Researcher: How does a binder grip a mostly helical surface where negatively charged side chains, which favor water, lie beside leucines, which avoid it? That is the problem posed by this site on an HPt domain-containing protein from Saccharospirillum.

The target sequence is: MSEQNPEPSDHLDEATLNELEALLEDDFVDLVETFLKDAQVRYDELAQTVKSTVAEDIRRAAHSFKGSSLNVGATRLAALCRELEDHAREGRIVYAKELLENIHHEMTVVDTLFRQRYL

The starting nanobody is: EVQLVESGGGVVQPGGSLRLSCAASGFTIGLRSMYWYRQAAGIERELIASITRKGTTKYVDSVKGRFTISRDNSENTMYLQMNSLRAEDTGLYYCAKRQIDVATITITIGYWGQGTLVTVSS

Co-folded model of the target and the binder:
């Protein structure tokens, strides 16, 4: 299980990452590190909202995590967060736990890819 | 946890030399730009030297030719060699790592060490 290398293009927007690397130059590594720490915090907060079953709290936390994921080109992670946000917006929280698990898995894939490539 | 620890400060006479160290933990010093600042009593910290990931160095005019920034990536440590010291070099010296706000993609100075005091006096 841990021996699999995720395919980068399935998870990351290479054009966004290339643009950020060009814009930020040496500071780009700090963005990657900050994102990985931020992602753990946002996941923990999202997990807490899922446990609380308050739909609006889930929507807000998912929306926030989606935004930071898009900013660094983590498009699959952002799509999962958007799916959870959309369900929560409509009051459908029955899938929240499963989506949270998928978000956690994708977060670890992104973590692995970013560390291998940039850190 | 990101941590920066400066050392090597002390009291020296004009014309003397000191070598400051910045030991870093919680991140890899050689993968980004790193910075030295100094602060004289009662004024804001000023950037005096920087080194990029690729080793390009920059200095403010007041220290150019006298100070040399360098690093040892195997020890995760940055250095500032200070030669031909002057009284106006007296101050508290800090190393720094920048931080990026993910939500806005903006650069801030996020981490400082505690500083090491350099006093240049007769």
């Amino acid at each position: 299980m841990s021996e699999q290398n995720p395919e980068p293009s399935d998870h990351l927007d290479e054009a966004t990452l290339n643009e950020l690397e060009a814009l930020l130059e040496d500071d780009f590594v700090d963005l990657v590190e900050t994102f990985l720490k931020d992602a753990q915090v946002r996941y923990d907060e999202l997990a807490q909202t899922v446990k609380s079953t308050v739909a609006e709290d889930i929507r807000r936390a998912a929306h926030s995590f989606k935004g930071s994921s898009l900013n660094v080109g983590a498009t699959r992670l952002a799509a999962l967060c958007r799916e959870l946000e959309d369900h929560a917006r409509e009051g459908r929280i029955v899938y929240a736990k499963e989506l949270l698990e998928n978000i956690h898995h994708e977060m670890t894939v992104v973590d692995t890819l970013f560390r291998q490539r940039y850190l | 946890e990101v941590q920066l620890v400066e050392s090597g400060g002390g009291v020296v006479q004009p014309g003397g030399s000191l070598r400051l160290s910045c030991a870093a933990s919680g991140f890899t010093i050689g993968l980004r730009s790193m910075y030295w600042y100094r602060q004289a009593a009662g004024i804001e910290r000023e950037l005096i030297a920087s080194i990029t990931r690729k080793g390009t160095t920059k200095y403010v005019d007041s220290v150019k030719g006298r100070f040399t920034i360098s690093r040892d990536n195997s020890e995760n440590t940055m250095y500032l060699q200070m030669n031909s010291l002057r009284a106006e070099d007296t101050g508290l010296y800090y190393c720094a790592k920048r931080q990026i706000d993910v939500a806005t993609i903006t650069i801030t100075i996020g981490y400082w060490g505690q500083g090491t005091l350099v006093t240049v006096s007769s």

Modeller: Every structure and binding change here is a computed prediction, not a measurement. Numbering runs sequentially along each chain, without an antibody scheme. The nanobody's binding loops, CDR1 to CDR3, share the site. Its Ser33 and Arg53 hydrogen-bond to target Asp26, while its Arg32 and Lys97 form salt bridges with target Asp30 and Glu33. Its Ile100, Val102, Ile105 and Ile107 rest against the target's helices.

Researcher: Does binding rise with serine in place of the nanobody's Phe27?

Modeller: No, it is predicted to fall. This CDR1 residue has no steady target contact, yet the mutant lacks a reliable bound arrangement. Contacts don't explain that; perhaps the ring supports the loop. The starting design remains the parent, meaning the best design so far.

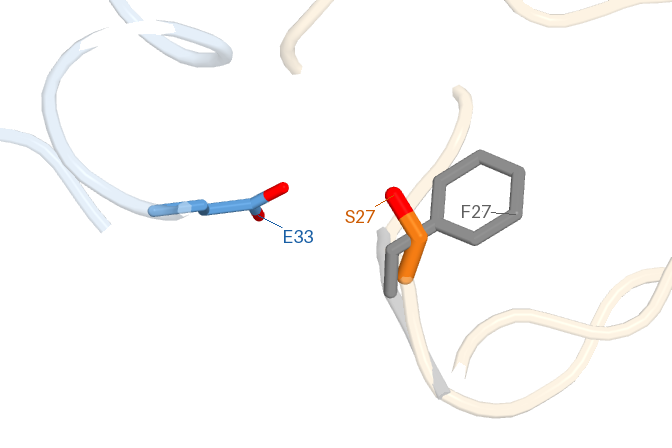
Serine (orange) in place of Phe27 (gray), overlaid on the parent's pose, with target Glu33 in blue. The close-ups each come from a single predicted structure, whose polar contacts are dashed; the discussion ignores those that don't recur across predictions.

Researcher: Would aspartate in place of Ile100 leave binding unaffected?

Modeller: No, predicted binding drops sharply. Ile100, in CDR3, lies against target Asp30 and Leu31, whereas the mutant cannot be placed with confidence. Aspartate probably sacrifices hydrophobic contact and brings like charges together.

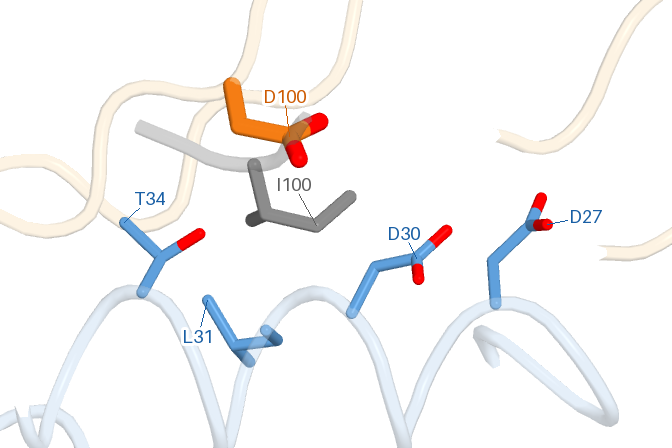
Aspartate in place of Ile100, with target Asp27, Asp30, Leu31 and Thr34.

Researcher: Does the mutant with tyrosine in place of Arg98 lose or gain affinity?

Modeller: It loses predicted affinity. Arg98, in CDR3, only grazes target Asp27 and Asp30, and with tyrosine the binding geometry becomes uncertain. A positive charge may help near these acids even without close contact.

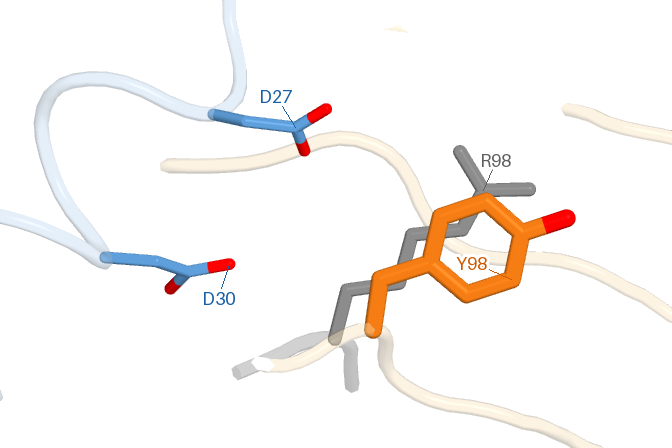
Tyrosine in place of Arg98, with target Asp27 and Asp30.

Researcher: Would serine in place of Thr52 be expected to raise or lower binding?

Modeller: Neither; modelled binding is about the same, so threonine stays. Both residues just brush target Asp26 from CDR2, suggesting that threonine's extra methyl group contributes little.

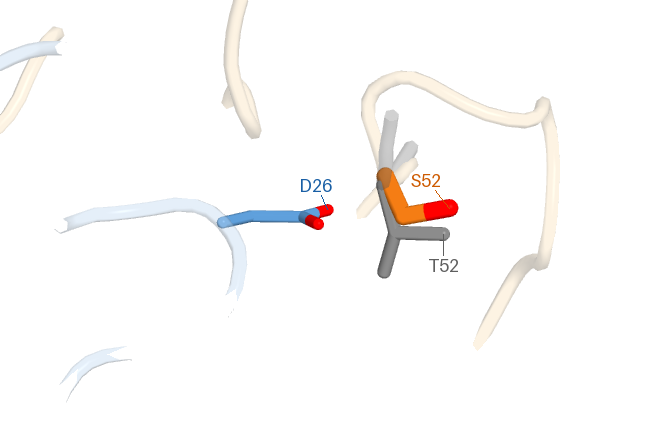
Serine in place of Thr52, with target Asp26.

Researcher: What happens to binding with tryptophan in place of Ile100?

Modeller: Predicted binding decreases. Isoleucine's fit against target Asp30 and Leu31 gives way to an uncertain placement. Tryptophan is also hydrophobic, but its double ring is probably too bulky here.

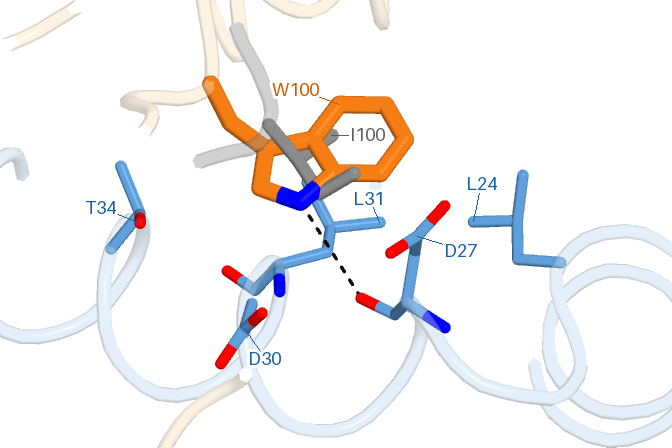
Tryptophan in place of Ile100, with target Leu24, Asp27, Asp30, Leu31 and Thr34.

Researcher: Tell me what serine in place of Arg53 does to affinity.

Modeller: It raises predicted affinity, and this mutant becomes the parent. Arginine at this CDR2 position makes a backbone hydrogen bond with target Asp26. Serine keeps that and adds a hydrogen bond to the same residue, while the nanobody's Ser33 gains a backbone bond there too. A small hydroxyl side chain may let both loops settle around the aspartate.

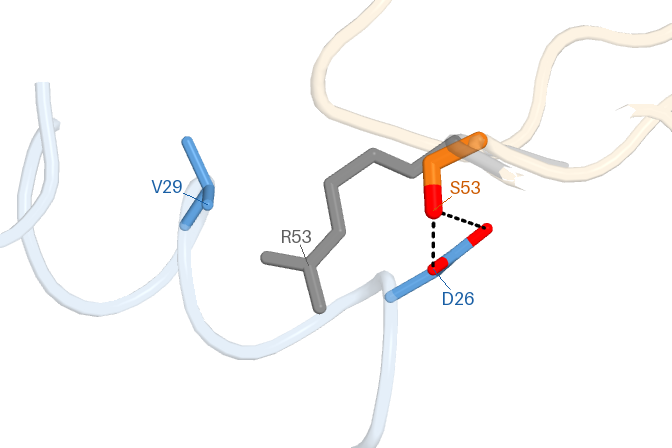
Serine in place of Arg53, with target Asp26 and Val29.

Researcher: Does binding rise with tyrosine in place of Ser33?

Modeller: No, it is expected to fall. Ser33, in CDR1, holds target Asp26 through backbone and side-chain hydrogen bonds, and the mutant has no dependable pose. Tyrosine retains a hydroxyl but probably carries it too far out.

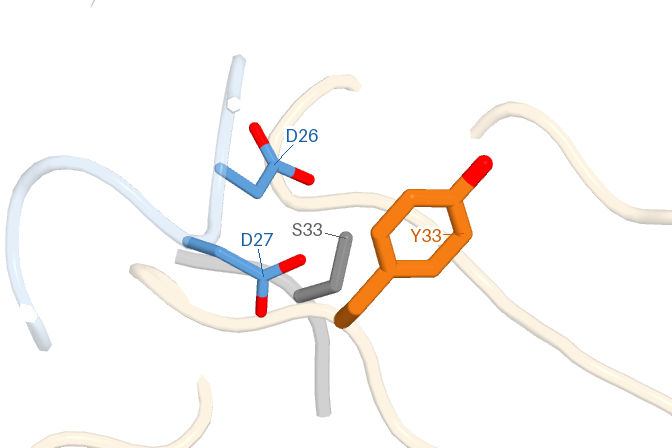
Tyrosine in place of Ser33, with target Asp26 and Asp27.

Researcher: Is binding unaffected by asparagine in place of Arg32?

Modeller: No, computed binding drops. Arg32 reaches from CDR1 to form salt bridges with target Asp30 and Glu33. With asparagine the complex is poorly defined, plausibly because a short, neutral amide cannot replace that charge pairing.

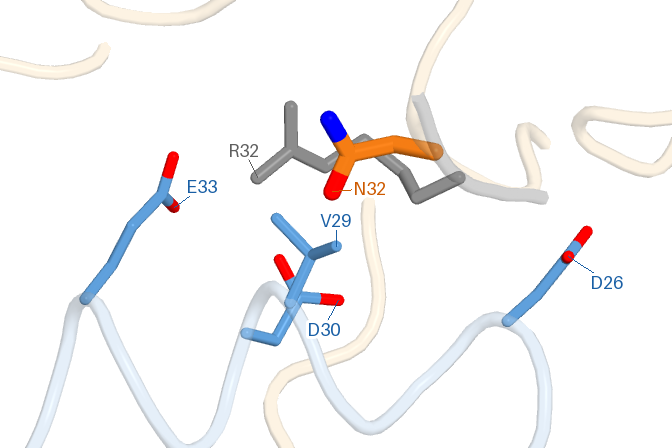
Asparagine in place of Arg32, overlaid on the parent's pose, with target Asp26, Val29, Asp30 and Glu33.

Researcher: With leucine in place of Ala103, is affinity lost or gained?

Modeller: Neither, in the prediction, so alanine stays. Leucine keeps this CDR3 position's backbone hydrogen bond to target Asn71 and adds packing against target Arg42 and Ser68. The extra contact brings no clear benefit, suggesting that the backbone matters more here.

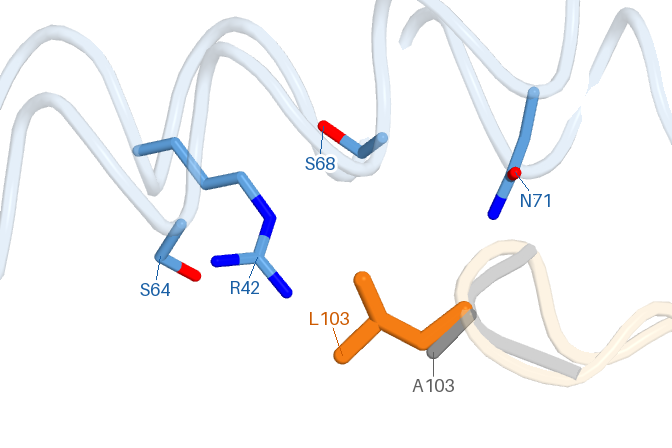
Leucine in place of Ala103, with target Arg42, Ser64, Ser68 and Asn71.

Researcher: Relative to the parent, would glutamine in place of Arg32 raise or lower binding?

Modeller: Lower it, according to the prediction. The parent's salt bridges to target Asp30 and Glu33 are no longer possible, and no convincing pose emerges. Glutamine reaches farther than asparagine but is also neutral, which points to charge as the shared deficit.

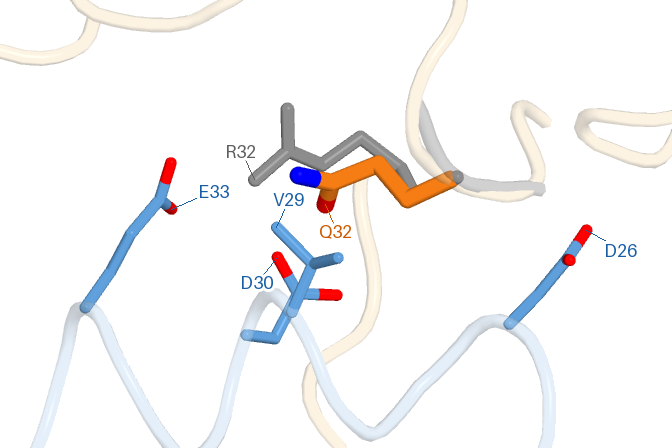
Glutamine in place of Arg32, overlaid on the parent's pose, with target Asp26, Val29, Asp30 and Glu33.

Researcher: Suppose there is valine in place of Ile100. What happens to binding?

Modeller: Modelled binding increases, and valine is carried forward alongside Ser53. It preserves the contacts with target Asp30 and Leu31 and also meets target Leu24 and Asp27. The nanobody's Ile105 now reaches target Leu20, and its Ile107 reaches target Leu24. Being one carbon smaller may let the loop sit closer.

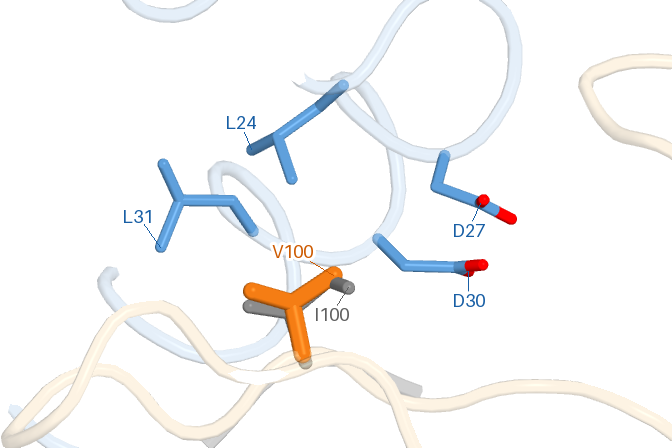
Valine in place of Ile100, with target Leu24, Asp27, Asp30 and Leu31.

Researcher: What does phenylalanine in place of the nanobody's own Leu31 do to affinity?

Modeller: It lowers predicted affinity. In the current parent this CDR1 leucine rests on target Val29, whereas phenylalanine only skims target Asp26 and Val29. The nanobody also loses Arg98's salt bridge to target Asp27 and Val100's contact with target Asp30, so the ring may shift the wider interface.

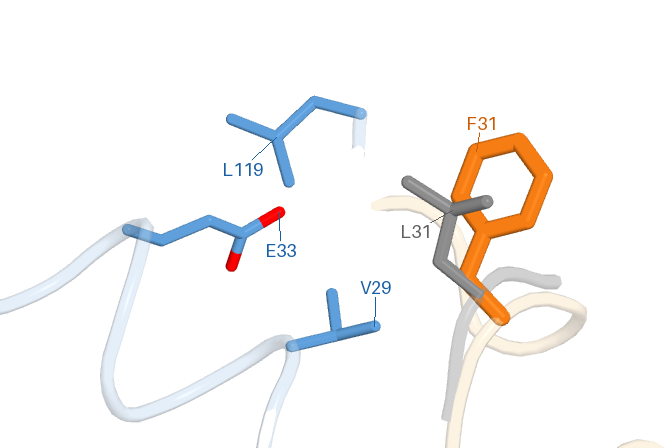
Phenylalanine in place of the nanobody's Leu31, with target Val29, Glu33 and Leu119.

Researcher: Does binding rise with valine in place of Ile107?

Modeller: Yes, it is predicted to rise, making this mutant the parent. Isoleucine at this CDR3 position touches target Leu24 and Asp27, while valine keeps only Asp27. The contacts alone don't explain the gain.

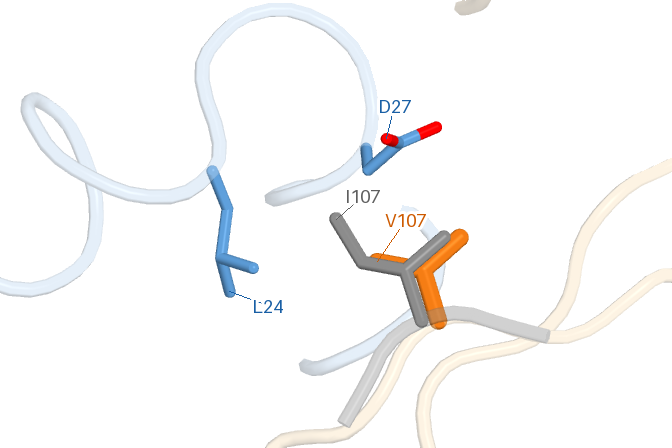
Valine in place of Ile107, with target Leu24 and Asp27.

Researcher: Would leucine in place of Phe27 leave binding unchanged?

Modeller: No, binding is expected to drop. Phenylalanine now has a faint contact with target Glu33, and leucine has no persistent one. Elsewhere the nanobody loses Arg32's packing on target Val29, Ser33's packing on target Asp26 and Arg98's salt bridge to target Asp27. As with serine here, removing the ring may unsettle CDR1.

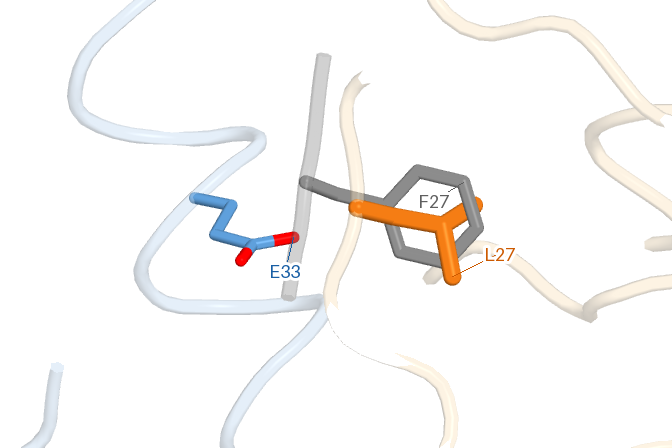
Leucine in place of Phe27, with target Glu33.

Researcher: Does the mutant with methionine in place of Val100 lose or gain affinity?

Modeller: It loses a great deal of predicted affinity. In this parent, valine contacts target Asp27, Asp30 and Leu31. Methionine trades Asp27 for target Leu24 and adds a backbone hydrogen bond to target Thr34. The nanobody's Ile105 exchanges target Leu31 for Asn71, and its Leu31 and Arg32 lose target Leu119 and Val29, respectively. The longer side chain seems to gain local contacts by disturbing the overall fit.

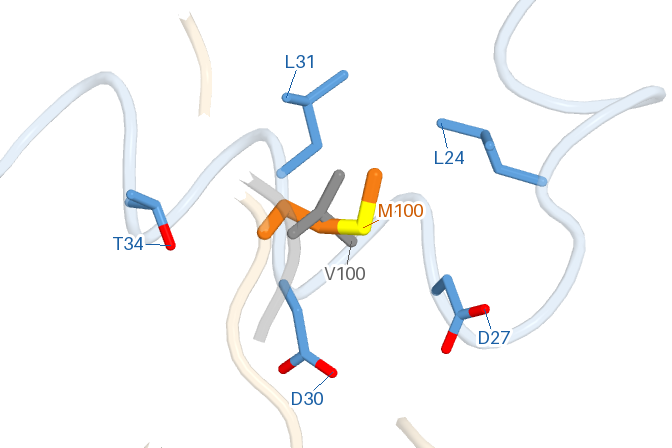
Methionine in place of Val100, with target Leu24, Asp27, Asp30, Leu31 and Thr34.

Researcher: Would lysine in place of Ser33 raise or lower binding?

Modeller: Lower it greatly, the prediction says. Serine hydrogen-bonds to target Asp26 and nestles against it, whereas lysine makes only glancing contact despite its complementary charge. Like tyrosine, it is probably too large.

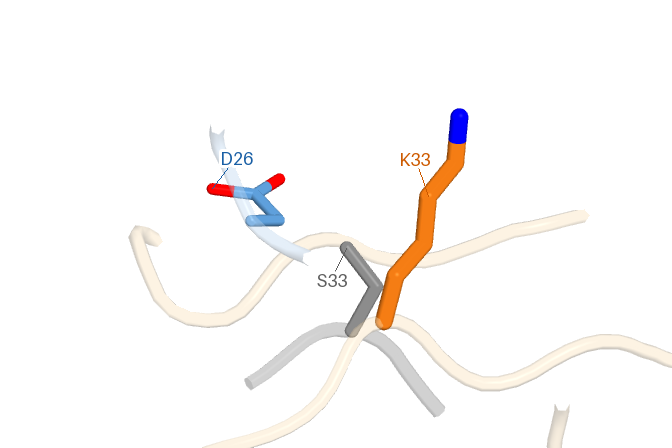
Lysine in place of Ser33, with target Asp26.

Researcher: What happens to binding with arginine in place of Val100?

Modeller: Computed binding decreases steeply. Valine sits against target Asp27, Asp30 and Leu31, while the mutant has no trustworthy placement. Even with acids nearby, a long, charged side chain appears unsuited to this space.

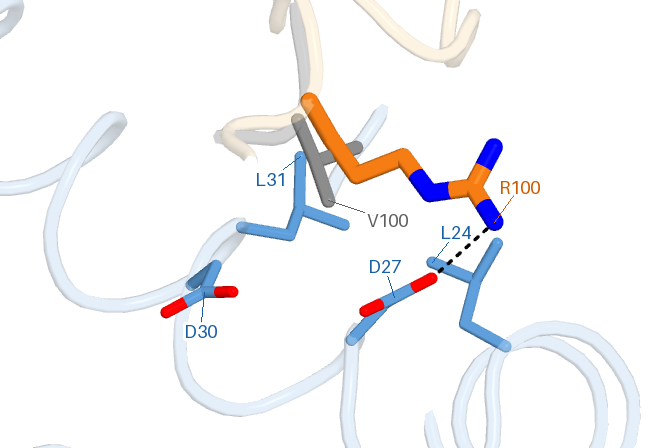
Arginine in place of Val100, with target Leu24, Asp27, Asp30 and Leu31.

Researcher: Which design comes out best overall?

Modeller: The one combining Ser53, Val100 and Val107. Its predicted binding is far better than the starting design's, with moderate confidence in the modelled interface.

Its sequence is: EVQLVESGGGVVQPGGSLRLSCAASGFTIGLRSMYWYRQAAGIERELIASITSKGTTKYVDSVKGRFTISRDNSENTMYLQMNSLRAEDTGLYYCAKRQVDVATITVTIGYWGQGTLVTVSS

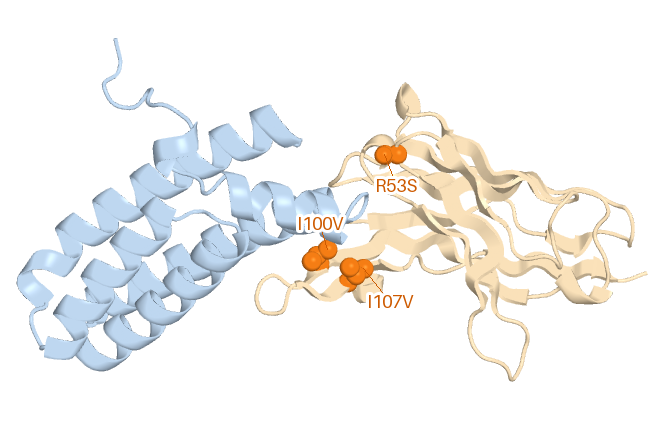
The whole final complex, with the target pale blue, the nanobody pale orange and the side chains that differ from the start as orange spheres.

Researcher: What does this target want from a binder?

Modeller: The predictions favor small hydrogen-bonding residues at binder positions 33 and 53, around target Asp26. They also favor positive charge facing target Asp27, Asp30 and Glu33, supplied by the binder's Arg32 and Arg98, with its Lys97 in contact but untested.

Against the helices, they favor compact hydrophobic residues, with valine at binder positions 100 and 107. The binder's Val102 and Ile105, also untested, extend that packing, while positions 102 and 103 make backbone hydrogen bonds with target Asn71. In the binder's CDR1, the predictions favor keeping Phe27 and Leu31. They argue against neutral amides at position 32, large side chains at 33, and charge or extra bulk at 100.